# Nanobody edits against a PqqD family chaperone

The target is a PqqD family peptide modification chaperone from Clostridium sp.

Target sequence: MLNLESKVIVNKTIETMDIDNEKAMIDLDTGKYYTLNETATVIWDCINSNCSVGDVVEKLISIYEIDIDECIENVNLFLEELEGNGLLKIG

Starting nanobody, numbered sequentially along the chain: QVQLVESGGGLVQPGGSLRLSCAASGFTFRIEVMAWFRQAPGKEREGVSWLVLKIGGATYVDSVKDRFTISRHNANNTVYLQMNMLKPEDTAIYYCAAHVRLGYSALEELEEYWGQGTQVTVSS

In silico complex, binder last:
Amino acid sequence: MLNLESKVIVNKTIETMDIDNEKAMIDLDTGKYYTLNETATVIWDCINSNCSVGDVVEKLISIYEIDIDECIENVNLFLEELEGNGLLKIG
Amino acid sequence: QVQLVESGGGLVQPGGSLRLSCAASGFTFRIEVMAWFRQAPGKEREGVSWLVLKIGGATYVDSVKDRFTISRHNANNTVYLQMNMLKPEDTAIYYCAAHVRLGYSALEELEEYWGQGTQVTVSS
Repeated sequence: MLNLESKVIVNKTIETMDIDNEKAMIDLDTGKYYTLNETATVIWDCINSNCSVGDVVEKLISIYEIDIDECIENVNLFLEELEGNGLLKIG
Repeated sequence: QVQLVESGGGLVQPGGSLRLSCAASGFTFRIEVMAWFRQAPGKEREGVSWLVLKIGGATYVDSVKDRFTISRHNANNTVYLQMNMLKPEDTAIYYCAAHVRLGYSALEELEEYWGQGTQVTVSS
């Protein structure tokens, strides 16, 4: 479980490309290819700005009309999925 | 459901060039990325280059940047790997791969389909 003060570090071997409002990601170490949907792309772009989980949540609630507790839960689940695939590190 | 056929491998001297081709058939409309991987004797298969078909975006591993170029033929699912300034360490079986979207989750890892491979040997 992540808290709002948790910091994230993106894996430096990930190459990305913009496809409309989505993102293509290639992990150069593993050779795997992923896509991020529109909302996930917003999250990803925020975490590349050296931001905390709290910063990501703040960004999302500024853009979407979403309950803050629901937002925190969804962000945490998504970041854990990224970490489980080796796409980021939570520090 | 996706079939990939590579061609263009062979024996070449150091500093030489080869162009590999990969033709995709079957349910090709779901292919989002065409890629090249390689496997040298005694080593694990490693990625070489990827082409995101929708935008024509290419990326490469560092070891082949500025020497290899991935591209596609107009309006079909045939991709090429132009390999220039070849080195003995480029010797490997080169595999074409297609990444096919099966889902639309927030983070989606695409499914991979592979060709049979084509041998590239760089030797004096």

All structures and binding outcomes described here are predicted rather than measured.

## Leu107→Ile

Leu107→Ile, in the binder's CDR3, comes out behind the starting design in the prediction. Leucine sits against target Tyr34, Leu36, Glu81, Leu82 and Leu87, a mostly hydrophobic patch where strand and helix meet. With isoleucine, the binder cannot be placed reliably. Both side chains are nonpolar and equal in size, so branching next to the backbone may be the difficulty. The starting sequence remains the working design.

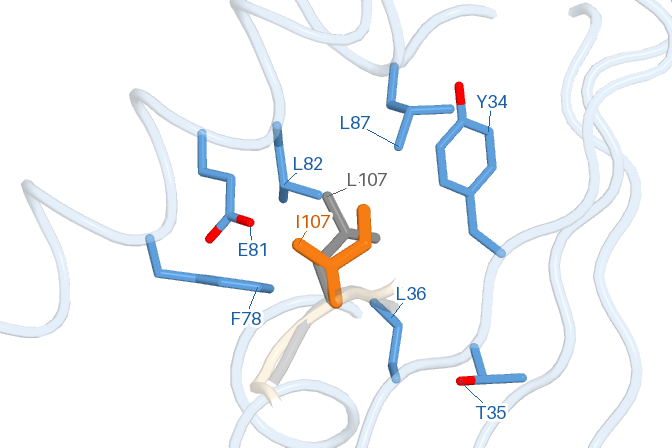
Leu107→Ile, with the old side chain in gray, the new one in orange and target residues, including Tyr34, Leu36 and Leu82, in blue. Throughout, dashed lines are the polar contacts of just the one model drawn; only those that persist from model to model count as bonds in the text.

## Arg101→Tyr

With Arg101→Tyr in CDR3, the variant falls behind in the prediction and is set aside. Arginine lies against target Thr35 and hydrogen-bonds to it, whereas the tyrosine variant yields no dependable complex. A rigid ring may be unable to reproduce the reach of this flexible hydrogen-bond donor.

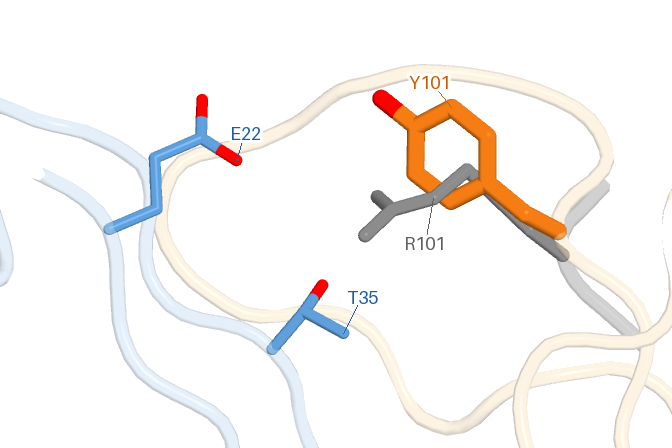
Arg101→Tyr with target Glu22 and Thr35.

## Ala106→Gly and Leu107→Phe

The prediction puts the CDR3 pair Ala106→Gly and Leu107→Phe behind the working design, and neither is kept. Binder Ala106 makes a backbone hydrogen bond with target Asn37 and touches Phe78, beside the hydrophobic patch. The variant's binding mode is uncertain. Glycine could loosen the loop and phenylalanine could crowd the patch, but this comparison alone cannot separate them.

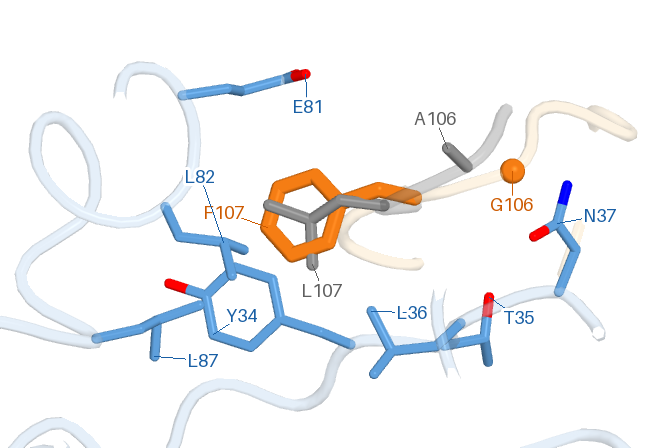
Ala106→Gly and Leu107→Phe with target residues including Tyr34, Leu36 and Asn37.

## Leu107→Phe

On its own, Leu107→Phe comes out level with the working design and is not adopted. The ring keeps leucine's partners and adds target Phe78 and Asn85, while binder Ala106 loses its contact with Phe78. The patch thus appears to accept a larger nonpolar group. This implicates glycine in the preceding setback, at least alongside phenylalanine.

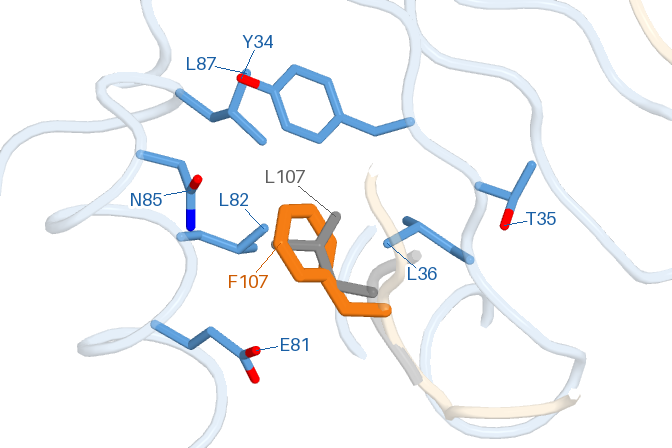
Leu107→Phe with target residues including Tyr34, Leu82 and Asn85.

## Glu108→Asn

Glu108→Asn in CDR3 leaves the prediction essentially unchanged, so glutamate stays. The backbone hydrogen bond with target Thr35 persists, and asparagine adds a further bond to that residue. Its benefit may be offset by the cost of drawing polar groups out of water.

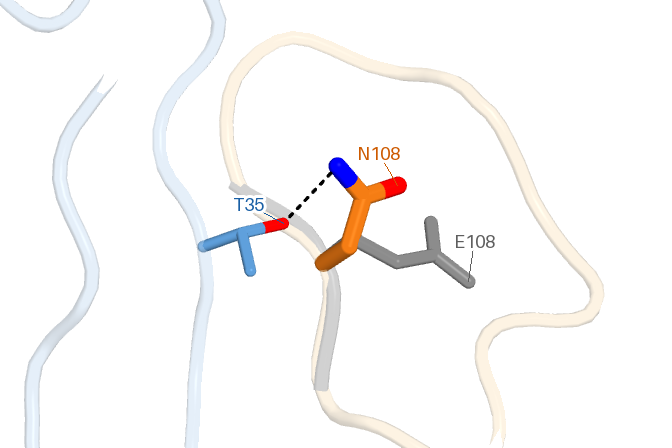
Glu108→Asn with target Thr35.

## Val33→Ile and Ser105→Thr

Combining Val33→Ile in CDR1 with Ser105→Thr in CDR3 gives a predicted tie, and the working design stands. Binder residue 33 still rests on target Tyr33, and residue 105 still only grazes target Asn37. Elsewhere, binder Trp50 trades target Leu28 and Gly31 for Tyr33, while binder Leu107 gains Asn85 and Leu110 gains Tyr34. The added bulk seems to redistribute packing without improving it.

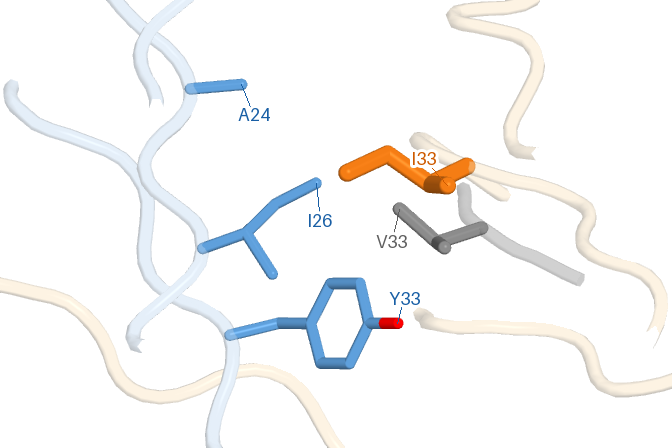
Val33→Ile with target Ala24, Ile26 and Tyr33.

## Leu102→Thr

The CDR3 edit Leu102→Thr comes out ahead in the prediction and enters the working design. Neither residue makes lasting contact with the target, so the contacts do not explain the gain. An effect on the loop's own conformation is possible.

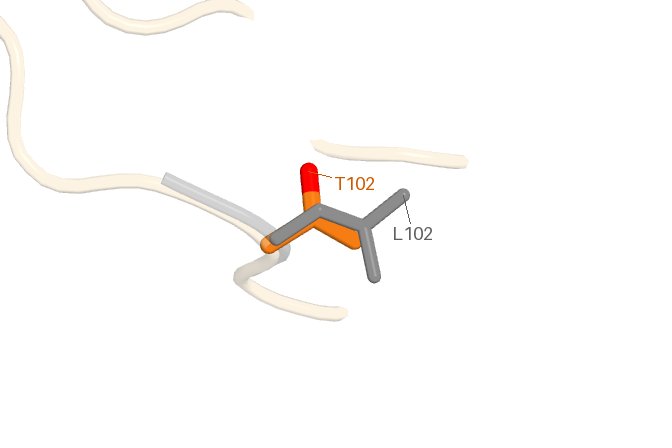
Leu102→Thr, with no target residue near enough to draw.

## Lys54→Arg and Leu110→Trp

Lys54→Arg in CDR2 and Leu110→Trp in CDR3 together land far behind in the prediction and are dropped. Residue 54 stays against target Ile19, but its salt bridge moves from Asp20 to Glu22. Binder Leu110 contacts target Tyr33 and pairs with its backbone, whereas tryptophan only brushes Tyr33 and Tyr34.

Binder Ala106 also loses its backbone bond to target Asn37, and binder Arg101 and Glu109 lose packing against Thr35 and Tyr34, respectively. The bulky indole may pry CDR3 from the target strand, although neither edit is tested alone.

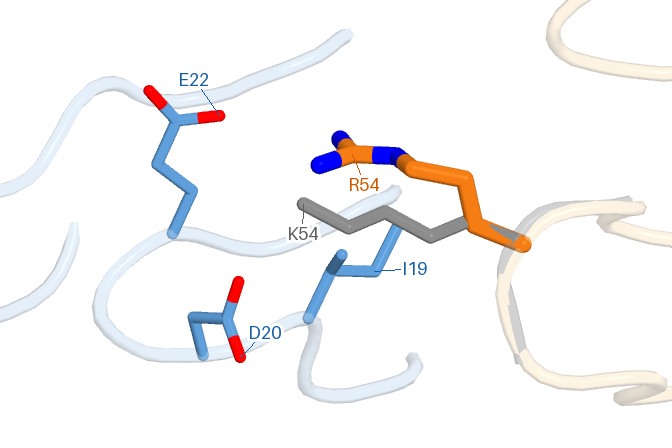
Lys54→Arg with target Ile19, Asp20 and Glu22.

## Gly57→Tyr and Glu109→Ile

A variant carrying Gly57→Tyr in CDR2 and Glu109→Ile in CDR3 comes out about even and is not retained. Glycine scarcely reaches target Met17, while tyrosine lies against Met17 and Glu15 and hydrogen-bonds to the latter. Isoleucine keeps the contact with target Tyr34 but forfeits the salt bridge to Lys32, and binder Val52 leaves target Ile19. These gains and losses may cancel.

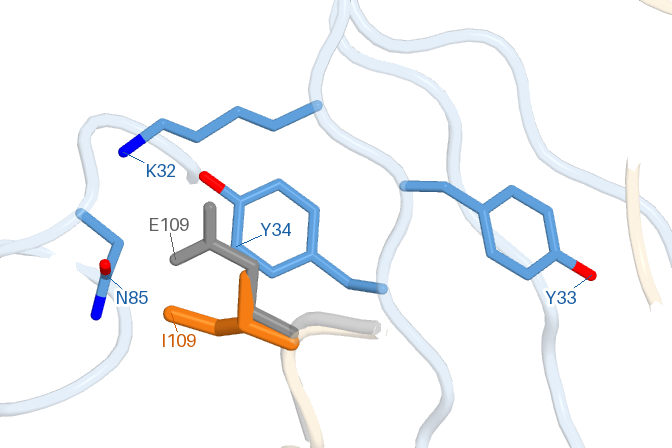
Glu109→Ile with target Lys32, Tyr33, Tyr34 and Asn85.

## Trp50→Arg and His99→Gln

The prediction places Trp50→Arg in CDR2, paired with His99→Gln in CDR3, far behind, and both are discarded. Tryptophan covers target Ile26, Leu28 and Gly31, and histidine rests on target Tyr33. No reliable arrangement emerges for the variant. Replacing both rings with flexible polar chains, one of them charged, probably suits this largely nonpolar surface poorly, though each edit's share is unknown.

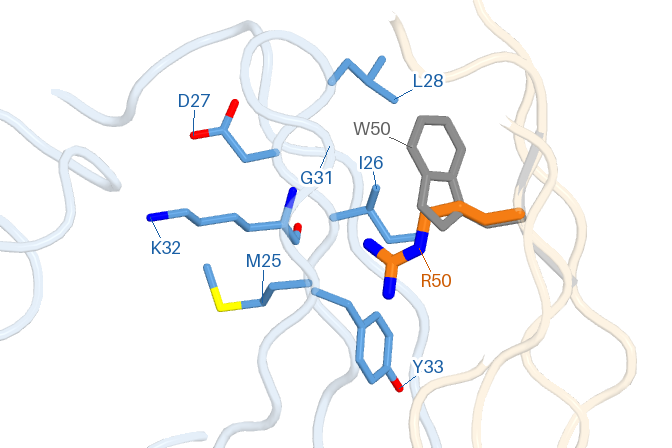
Trp50→Arg, overlaid on the working design's pose, with target residues including Ile26, Leu28 and Gly31.

## Leu107→Tyr

Leu107→Tyr leaves the variant far behind in the prediction, so leucine stays. Tyrosine keeps target Tyr34, Leu36 and Glu81 and gains Phe78, but loses Leu82, Asn85 and Leu87. Binder Leu110 no longer bonds to the backbone of target Tyr33, and binder Val52 and Arg101 lose packing against Ile19 and Thr35, respectively. Because phenylalanine is tolerated in the earlier background, the hydroxyl is the likely cause, adding length and polarity in a hydrophobic site.

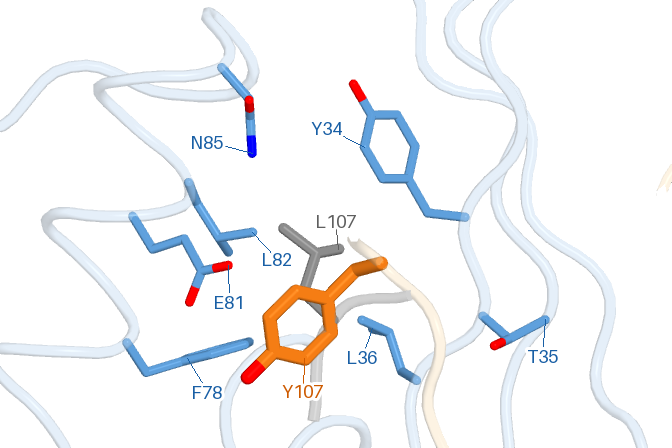
Leu107→Tyr with target residues including Tyr34, Phe78 and Leu82.

## Lys54→Tyr and Leu107→His

With Lys54→Tyr in CDR2 and Leu107→His in CDR3, the variant comes out far behind in the prediction and is not kept. Its position on the target is unresolved. Tyrosine cannot replace lysine's salt bridge to target Asp20, and histidine brings polar nitrogens to the patch around target Leu36 and Leu82. Either could contribute.

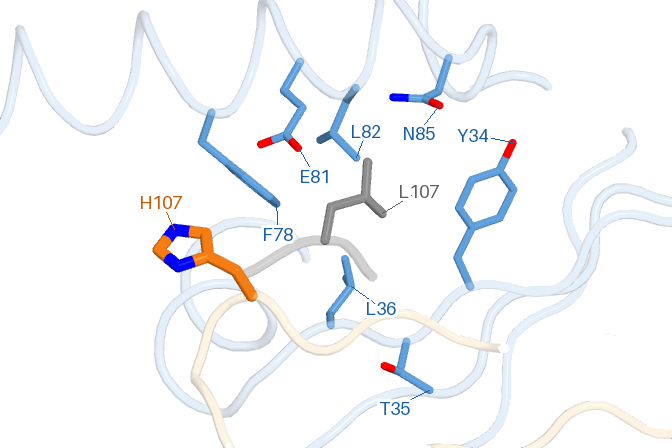
Leu107→His, overlaid on the working design's pose, with target residues including Tyr34, Leu36 and Leu82.

## Ala58→Ile

Ala58→Ile in CDR2 moves the variant ahead in the prediction and joins Thr102 in the working design. Both side chains only skim target Met17, and binder Val52 loses its contact with target Ile19. The contacts offer no explanation, although a β-branched residue might steady the binder's local backbone.

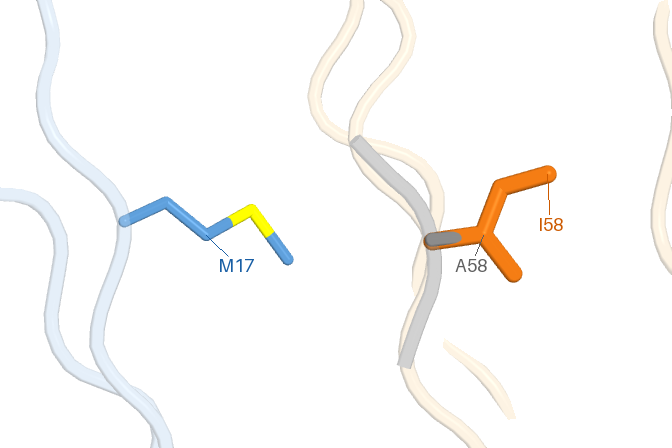
Ala58→Ile with target Met17.

## Ser105→Ala

The CDR3 variant Ser105→Ala comes out behind in the prediction, and serine is retained. Either residue makes only marginal contact with target Asn37, which leaves the loss unexplained. Threonine is tolerated in an earlier pair, so a hydroxyl here may support the loop's shape or solvation.

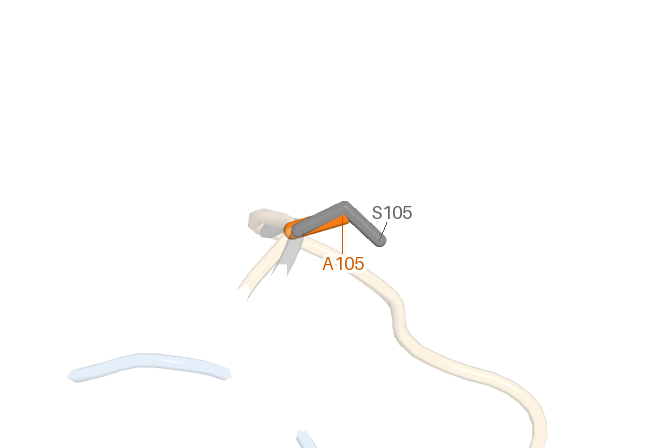
Ser105→Ala, with no target residue close enough to show.

## Arg101→Val and Ala106→Arg

Together, the CDR3 edits Arg101→Val and Ala106→Arg fall far behind in the prediction and are left out. No trustworthy complex is obtained. Valine cannot supply arginine's side-chain hydrogen bond to target Thr35, and a long side chain at 106 may disturb the backbone pairing with target Asn37. Both readings fit earlier variants, but the effects are not separated.

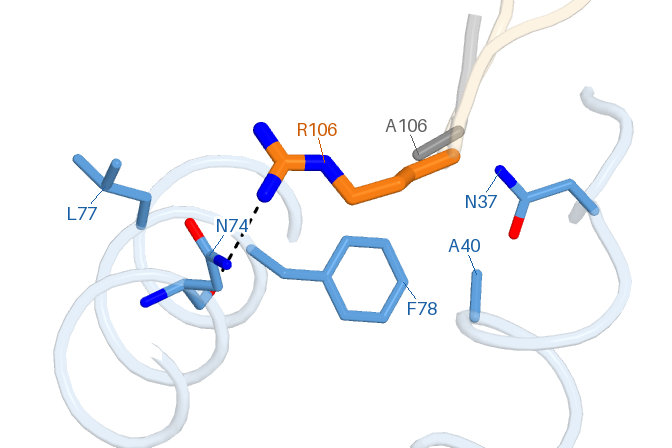
Ala106→Arg with target residues including Asn37, Ala40 and Phe78.

## Val33→Ala and Glu108→Tyr

Val33→Ala in CDR1 with Glu108→Tyr in CDR3 comes out ahead in the prediction, and both are carried forward. Alanine still touches target Tyr33, and tyrosine preserves the backbone bond with target Thr35. Elsewhere, binder Val52 gains target Tyr33, binder Thr59 shifts from target Glu15 to Met17, and binder Tyr104 forms a hydrogen bond to target Glu22. This suggests a small reseating of the binder, which cannot be credited to either edit alone.

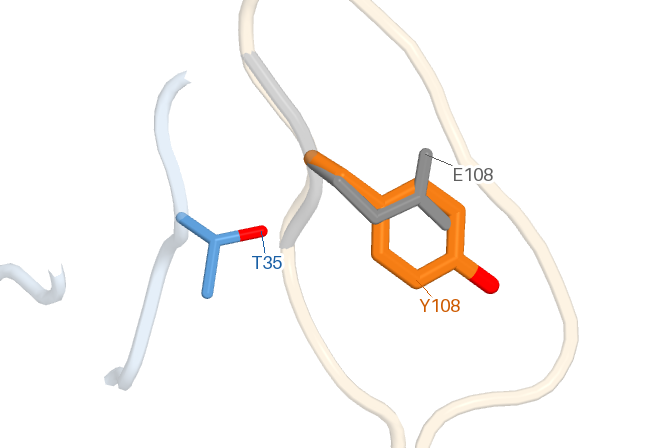
Glu108→Tyr with target Thr35.

## Val33→Ala, Ala58→Ile, Leu102→Thr and Glu108→Tyr combined

The best design overall carries these four edits. It comes out far ahead of the start in the prediction, with a confidently modelled interface.

Final sequence: QVQLVESGGGLVQPGGSLRLSCAASGFTFRIEAMAWFRQAPGKEREGVSWLVLKIGGITYVDSVKDRFTISRHNANNTVYLQMNMLKPEDTAIYYCAAHVRTGYSALYELEEYWGQGTQVTVSS

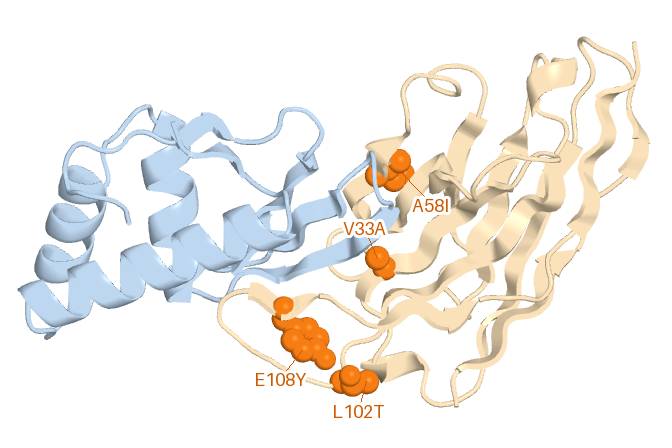
The whole final complex, with the target in pale blue, the binder in pale orange and the side chains that differ from the start as orange spheres.

## What the predictions favor

The predictions favor a CDR3 whose backbone at 106, 108 and 110 pairs with target Asn37, Thr35 and Tyr33, respectively. The preferred side chains are a small alanine at 106, nonpolar leucine or phenylalanine at 107, leucine at 110 and arginine at 101 to reach target Thr35. Alongside, binder Trp50 and His99 lay rings against target Ile26 and Tyr33. Binder Val52, Ile55 and Thr59 cover target Met17, and Lys54 pairs with target Asp20.

The predicted gains come from around this core: Thr102, Ile58, and Ala33 together with Tyr108. Extra contacts alone do not ensure an advantage. The predictions disfavor isoleucine or tyrosine at 107, tyrosine at 101 and alanine at 105. On the less direct evidence of paired edits, they also argue against glycine or arginine at 106, histidine at 107, tryptophan at 110, and replacing Trp50, Lys54 or His99.